Side-chain replacements in a minibinder against a bacterial DUF465 domain-containing protein

The starting design was an 82-residue helical minibinder, modelled against a bacterial DUF465 domain-containing protein. All structures and changes in binding described here came from computation, not experiment.

Target sequence: MEKINKDLLDKLLGENFEFRKAYELHSDYKKKVEEMERKGFLKSDEEIERNRLKKLKLAQKDKMEEIILQYKNEGAGTR

Starting binder sequence: SIERLFRRAESIVDRNDVALADDAMVLLIQIRFEIRRRAAAGEDDGLERYRRRRRRLTHRFMRMIRADGETVEQIEAILLPD

Co-folded model of the target and the binder:
């Protein structure tokens, strides 16, 4: 009853290479951003790099979302 | 319509219905893409209200998911800007 249903995510992570790759890259970018923010004050160059990493992370999130919608809406991925 | 998407997602979250978590996640993604489509089309009326509503709903959804355990990291990667 309180168990979350995540069958869609488990399937995509196991069977969809593009989805798994986006997830791994997102995780890598997230870790790098967290490491930078943990160090405290950032110089201008470091702020630019953090923002770049956040944009890359967002791009991977967008890819994952597109794959989820494509999988859910089409079922067969005919496009 | 975007209102129908919101009502359906909010119903799942308000009831704490974890069995429909995949459905709520898909609805939140559909809302995000519809907001983006409207922004790209220059339809700016009420768009920031929709962004705030989606943000609040997403945070409530994540609270529901976190109470249920370890799957949070994967869903966070998809839904939260962080």
């Amino acid at each position: 009853m309180e168990k979350i249903n995540k069958d869609l995510l488990d399937k995509l992570l196991g069977e969809n290479f593009e989805f798994r790759k986006a997830y791994e890259l997102h995780s890598d970018y997230k870790k790098k951003v967290e490491e930078m923010e943990r160090k405290g004050f950032l110089k201008s160059d470091e702020e630019i790099e953090r923002n770049r990493l956040k944009k890359l992370k967002l791009a991977q999130k967008d890819k994952m979302e597109e794959i989820i919608l494509q999988y859910k809406n089409e079922g067969a991925g005919t496009r | 319509s975007i209102e129908r998407l919101f009502r359906r997602a909010e119903s799942i979250v308000d009831r704490n219905d974890v069995a429909l978590a995949d459905d709520a996640m898909v609805l939140l993604i559909q809302i995000r893409f519809e907001i983006r489509r409207r922004a790209a089309a220059g339809e700016d009326d009420g768009l920031e209200r929709y962004r705030r509503r989606r943000r609040r709903l997403t945070h409530r959804f994540m609270r529901m998911i976190r109470a249920d355990g370890e799957t949070v990291e994967q869903i966070e990667a998809i839904l939260l800007p962080d």

The binder lay against the target mainly through its second and fourth helices. Its M25, I29, F33, I75 and I78 covered a largely hydrophobic surface that included target L9, M64, I68 and L69. Around this patch, binder R32 paired with target D62 and E65, R36 with D62, D23 with K72, and D82 with K57. Binder V18, I65 and D68 met the target's N-terminal segment. Each design below made replacements in the binder and was compared with the running best, initially the starting design.

The first design combined F33H/I78F. F33 had packed against target E65, E66 and L69, and I78 against L9, M64 and I68. The pair was computed to be strongly unfavorable, and no reliable binding pose emerged. A bulky ring may have crowded the site of I78, or histidine may have covered L69 poorly, but the two effects could not be separated.

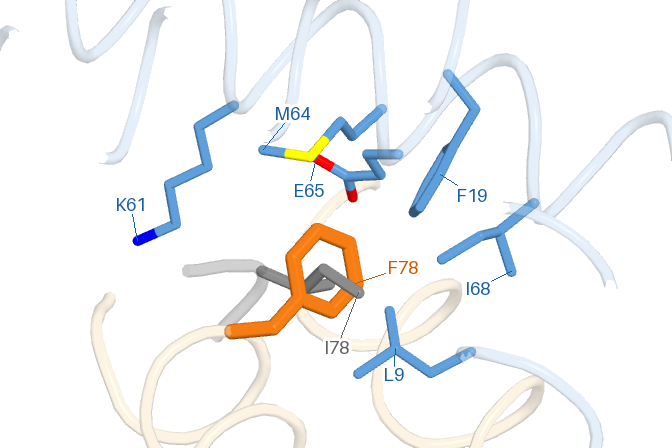
I78F with target L9, F19, M64 and I68, showing the old side chain in gray, the new one in orange and target residues in blue. Each close-up shows one of several predicted models, with close polar atoms joined by dashes; the discussion ignores those that don't recur across predictions.

R32Q/R36Y replaced two arginines, both salt-bridged to target D62, with R32 also reaching E65. The result was computed to be highly unfavorable, and the binder could not be placed with confidence. Removing both positive charges probably left this acidic patch without a partner.

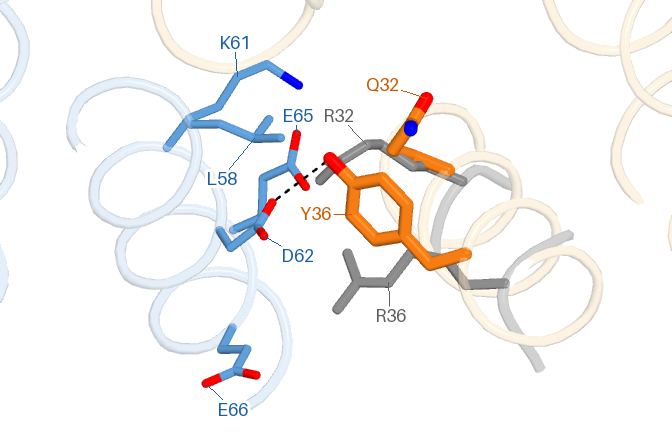
R32Q/R36Y with target K61, D62, E65 and E66.

R36E on its own reversed the charge of a residue paired with target D62. It was computed to be unfavorable and gave no dependable pose. A carboxylate here would be expected to repel the aspartate that arginine had attracted.

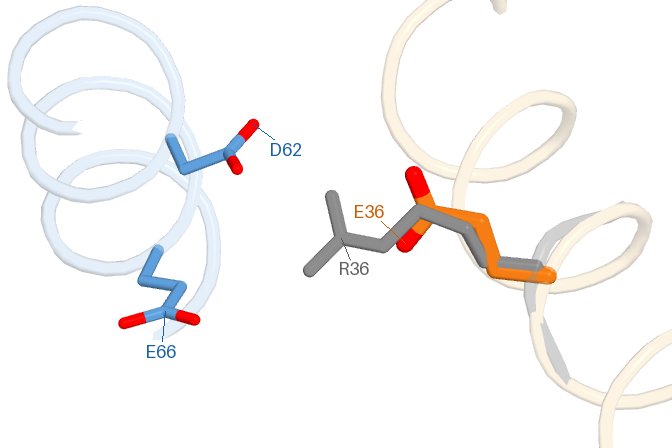
R36E with target D62 and E66.

F33Y added a hydroxyl to the ring lying on target E65, E66 and L69. The computed effect was neutral. Tyrosine still touched E65 and L69 but not E66, and binder I78 lost contact with target L9. The hydroxyl appeared to offer no net benefit, and F33 was retained.

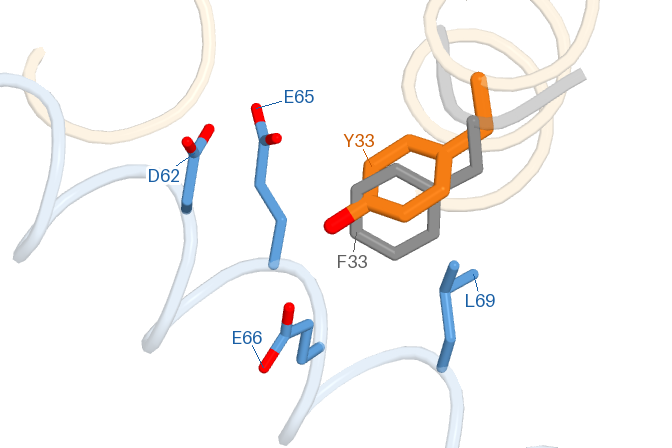
F33Y with target D62, E65, E66 and L69.

In A19E/I29M, the loop alanine had only grazed target N5, whereas I29 had rested on E65, I68 and L69. This design was computed to be unfavorable, with an uncertain pose. Flexible methionine may have fitted the patch less well than branched isoleucine, although the added charge could also have contributed.

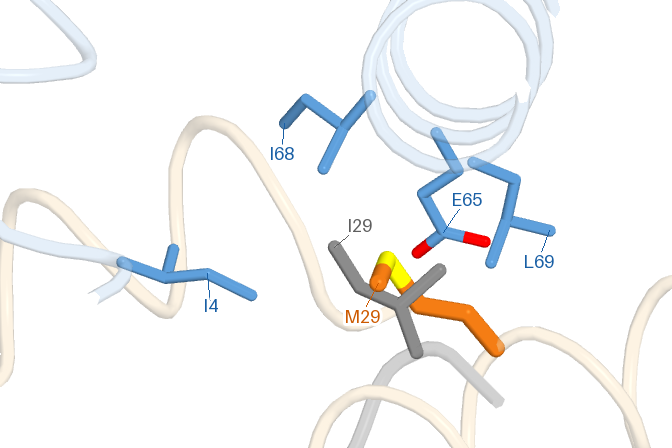
I29M with target E65, I68 and L69.

Q30L put a hydrophobic side chain in place of a glutamine that had brushed target L69. Computation found it unfavorable and yielded no trustworthy pose. The marginal original contact did not explain the result.

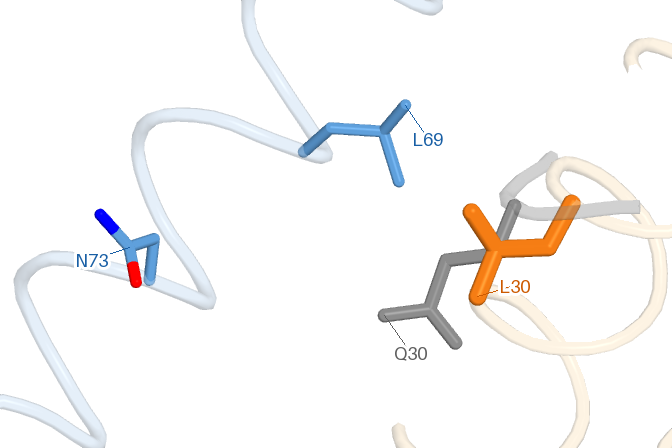
Q30L with target L69 and N73.

Q74E/D82Q altered two polar contacts. Q74 had hydrogen-bonded to target K6 and packed on L13 and Y23, while D82 had paired with K57. Predicted binding was essentially unchanged. E74 kept the packing and formed a salt bridge with K6, but sat near the like-charged target D10, and Q82 only skimmed H26 and K57. Gains and losses may have cancelled, and neither replacement was kept.

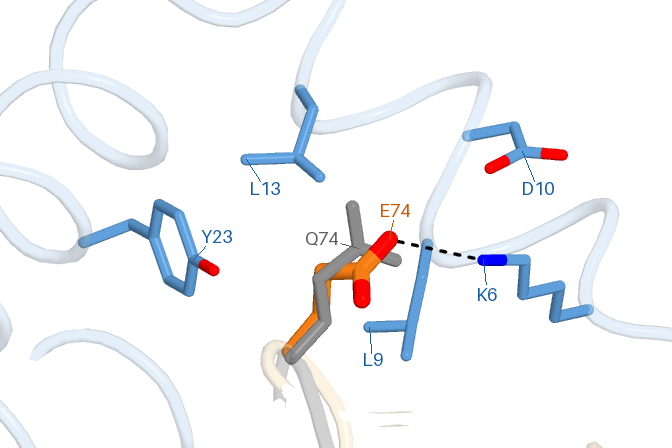
Q74E with target K6, D10, L13 and Y23.

I29S/I65E made two isoleucines polar, one from the patch at target E65, I68 and L69 and the other from a contact with I4. The combination was computed to be very unfavorable, leaving no credible pose. Lost hydrophobic packing was the likely cause, though its division between the two sites was unknown.

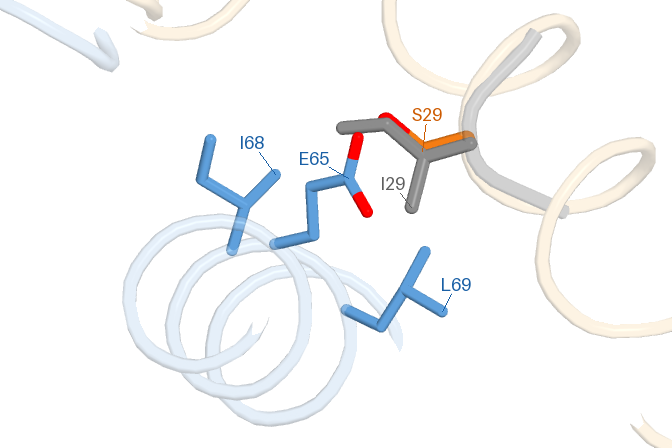
I29S laid onto the earlier design's pose, with target E65, I68 and L69.

L80G removed a side chain in the binder's C-terminal loop that had scarcely reached target K61. The replacement was computed to be favorable, and this design became the running best. The backbones of G80 and P81 now hydrogen-bonded to K61, suggesting that glycine let the loop adopt a shape better suited to the lysine. Contacts also shifted elsewhere, with binder F61 and I65 meeting target N5 while V18 lost its packing on I4 and its hydrogen bond with N5.

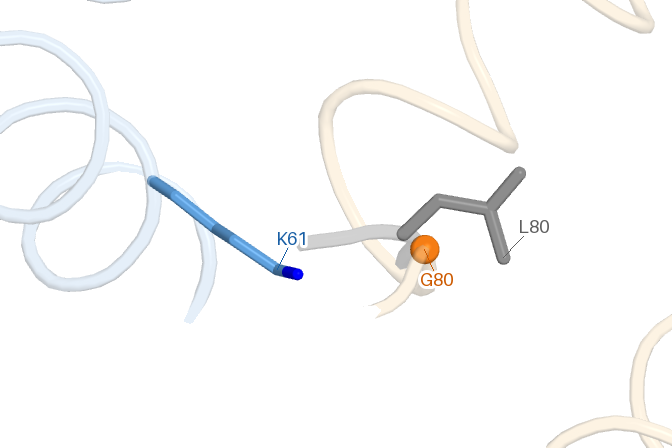
L80G with target K61.

R36E was then made in the G80 background, where R36 still paired with target D62. It was again computed to be unfavorable. E36 made no stable target contact, and several contacts elsewhere rearranged. The agreement between the two backgrounds supported a preference for positive over negative charge opposite D62.

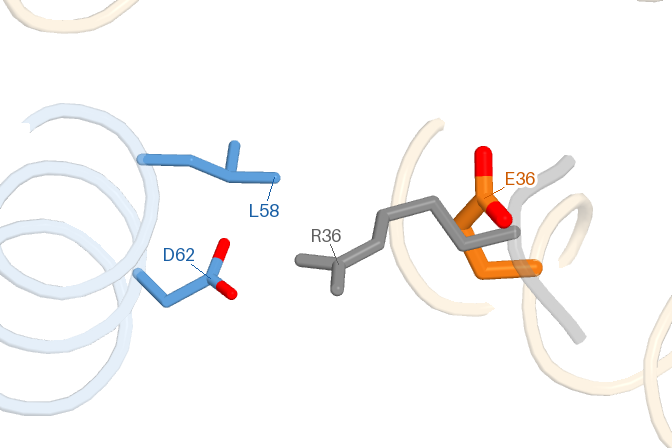
R36E with target L58 and D62.

T71E/L79Q changed two peripheral residues, T71 having lightly touched target K6, and L79 target K61 and E65. The outcome was computed to be strongly unfavorable. E71 found no steady partner and Q79 only grazed K61, while binder I78 lost target M64 but gained L9. These modest changes did not account for so large an effect.

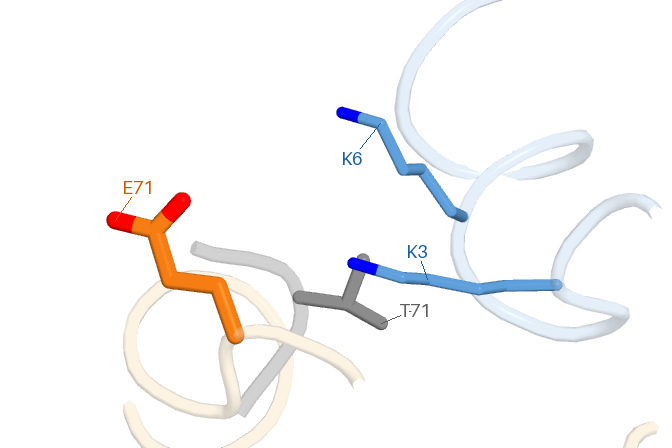
T71E with target K3 and K6.

V18F/R32W introduced two aromatic side chains. V18 had made only glancing contact with target I4, whereas R32 had packed on K61 and E65 and formed salt bridges with D62 and E65. A large unfavorable change was computed, and no pose was well defined. Either ring may have been too bulky for its site, and tryptophan could not supply the salt bridges.

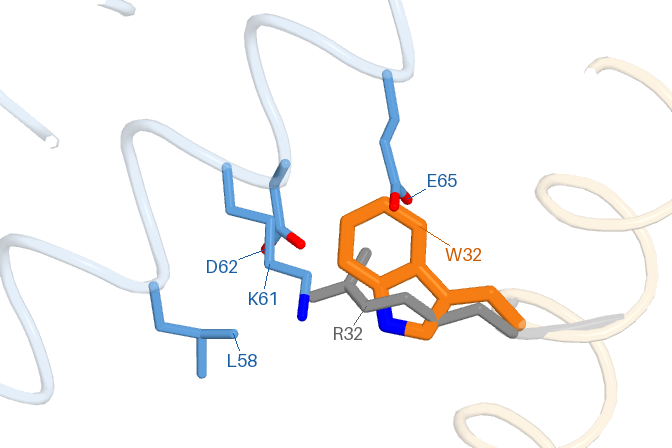
R32W laid onto the earlier design's pose, with target L58, K61, D62 and E65.

E73D shortened an acidic side chain at the fringe of target Y23. Its effect was computed to be negligible, and it was not adopted. Aspartate touched Y23 just as faintly, consistent with a position that contributed little.

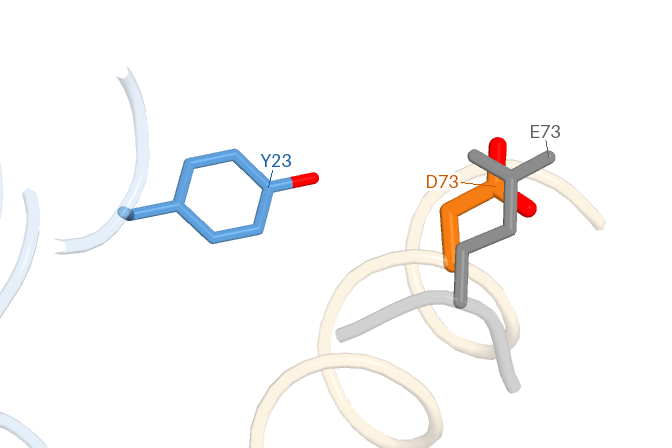
E73D with target Y23.

F33R/I65L replaced the phenylalanine on target E65 and L69 and the isoleucine on N5. Together they were computed to be favorable, and both entered the running best. R33 still packed on L69, L65 met target I4, and binder M25 gained contact with L9, although I78 lost M64. Arginine plausibly suited a site where a leucine bordered acidic residues, but neither replacement was tested alone.

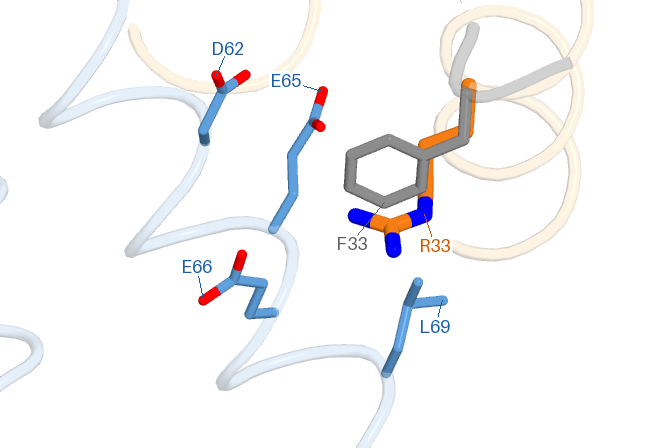
F33R with target D62, E65, E66 and L69.

R32Y/R66Q exchanged the arginine bridging target D62 and E65, along with one that had no regular target contact. The pair was computed to be neutral and was not carried forward. Y32 kept the packing on K61 and E65, and Q66 remained out of contact. Binder R33 now formed a salt bridge with E65 and a hydrogen bond to the D62 backbone, so it may have compensated for the lost charge. Tyrosine also avoided placing a positive charge beside target K61.

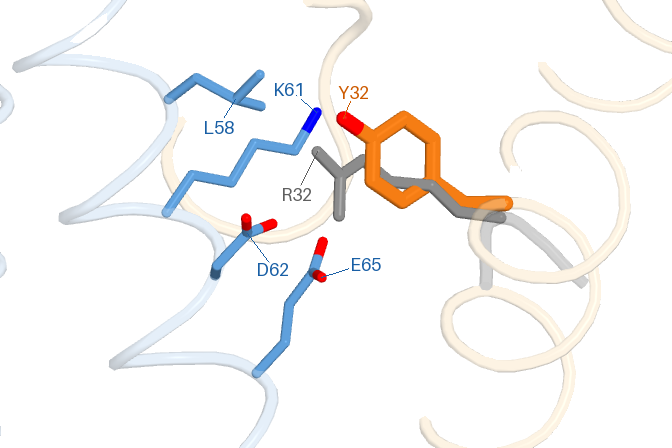
R32Y with target L58, K61, D62 and E65.

In E70R/Q74P, the loop glutamate had lacked a consistent target partner, and Q74 had packed on target L13 and Y23. This design was computed to be favorable and became the running best. R70 formed a salt bridge with target D7, while P74 preserved the packing on L13 and Y23. Binder R33 paired with E65, I75 met L9 and I78 regained M64, although the contacts of L65 with I4 and P81 with K61 disappeared. The new charge pair and a stiffer backbone near the start of the fourth helix could both have helped.

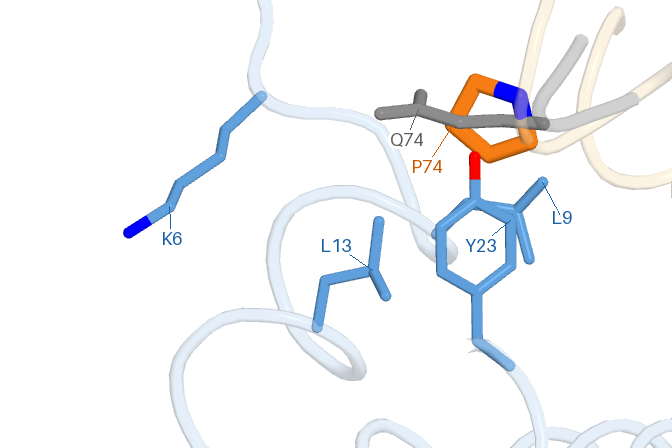
Q74P with target K6, L9, L13 and Y23.

L20R placed a charge at a loop position with no persistent target contact. No appreciable change was computed, and L20 stayed. The arginine likewise remained clear of the target, which probably explained the indifference.

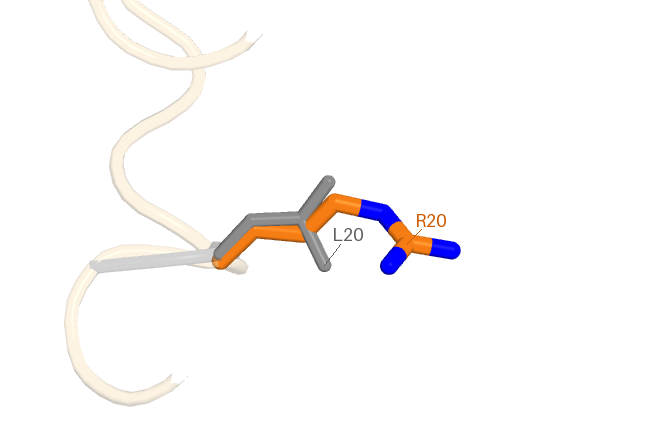
L20R, with no target residue close enough to be drawn.

V18I/M25L made two conservative replacements, at a valine no longer in steady contact and a methionine packed on target L8 and L9. They were computed to be neutral and were not kept. I18 gained no contact, and L25 held L9 but lost L8, suggesting that the shorter hydrophobic side chain was adequate.

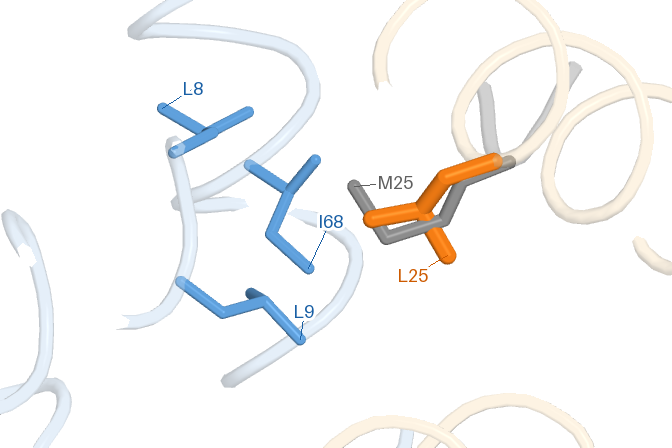
M25L with target L8, L9 and I68.

M25L/Q30L combined the same replacement over target L8 and L9 with one at the glutamine bordering L69. The computed outcome was again neutral, leaving the running best in place. L25 touched only L9, and L30 packed on L69. Q30L had been unfavorable in the starting design, so its effect apparently depended on the surrounding sequence.

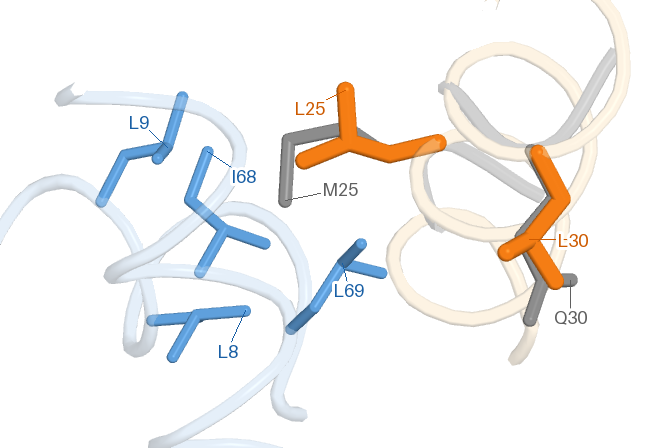
M25L/Q30L with target L8, L9, I68 and L69.

The best design overall carried F33R/I65L/E70R/Q74P/L80G. Its predicted binding was far more favorable than that of the starting design, and its interface was modelled with confidence.

Final binder sequence: SIERLFRRAESIVDRNDVALADDAMVLLIQIRREIRRRAAAGEDDGLERYRRRRRRLTHRFMRMLRADGRTVEPIEAILGPD

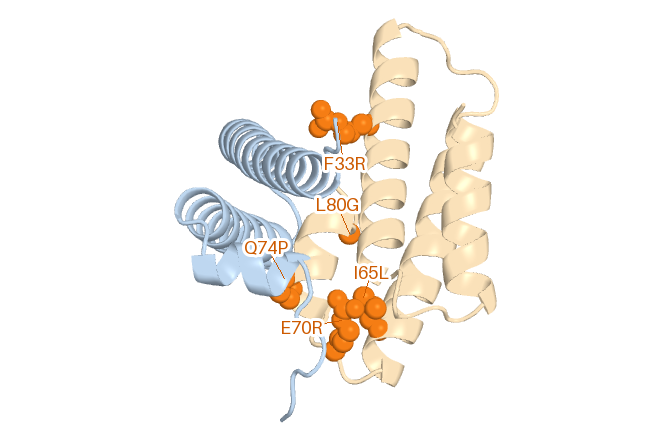
The final complex, with the target in pale blue, the binder in pale orange and the side chains that differ from the start as orange spheres.

The predictions favored a hydrophobic center, with binder M25, I29, I75 and I78 covering target L8, L9, F19, M64, I68 and L69, and P74 and A77 lying on Y23. Position 25 accepted leucine, but the isoleucines at 29 and 78 were best retained, since the paired replacements that altered them were unfavorable. Around this center, the favored design placed arginines at 32, 33 and 36 opposite target D62 and E65, arginine at 70 opposite D7, and aspartates at 23 and 82 opposite K72 and K61. Binder D22 hydrogen-bonded to the backbone of target L8, and glycine at 80 offered its own backbone to K61. The predictions argued against an acid at 36 and against removing the arginines at 32 and 36 together, although tyrosine at 32 was tolerated with R33 and R36 present. They also disfavored the pairs I29S/I65E, T71E/L79Q and V18F/R32W, while the replacements at 20 and 73 offered no gain.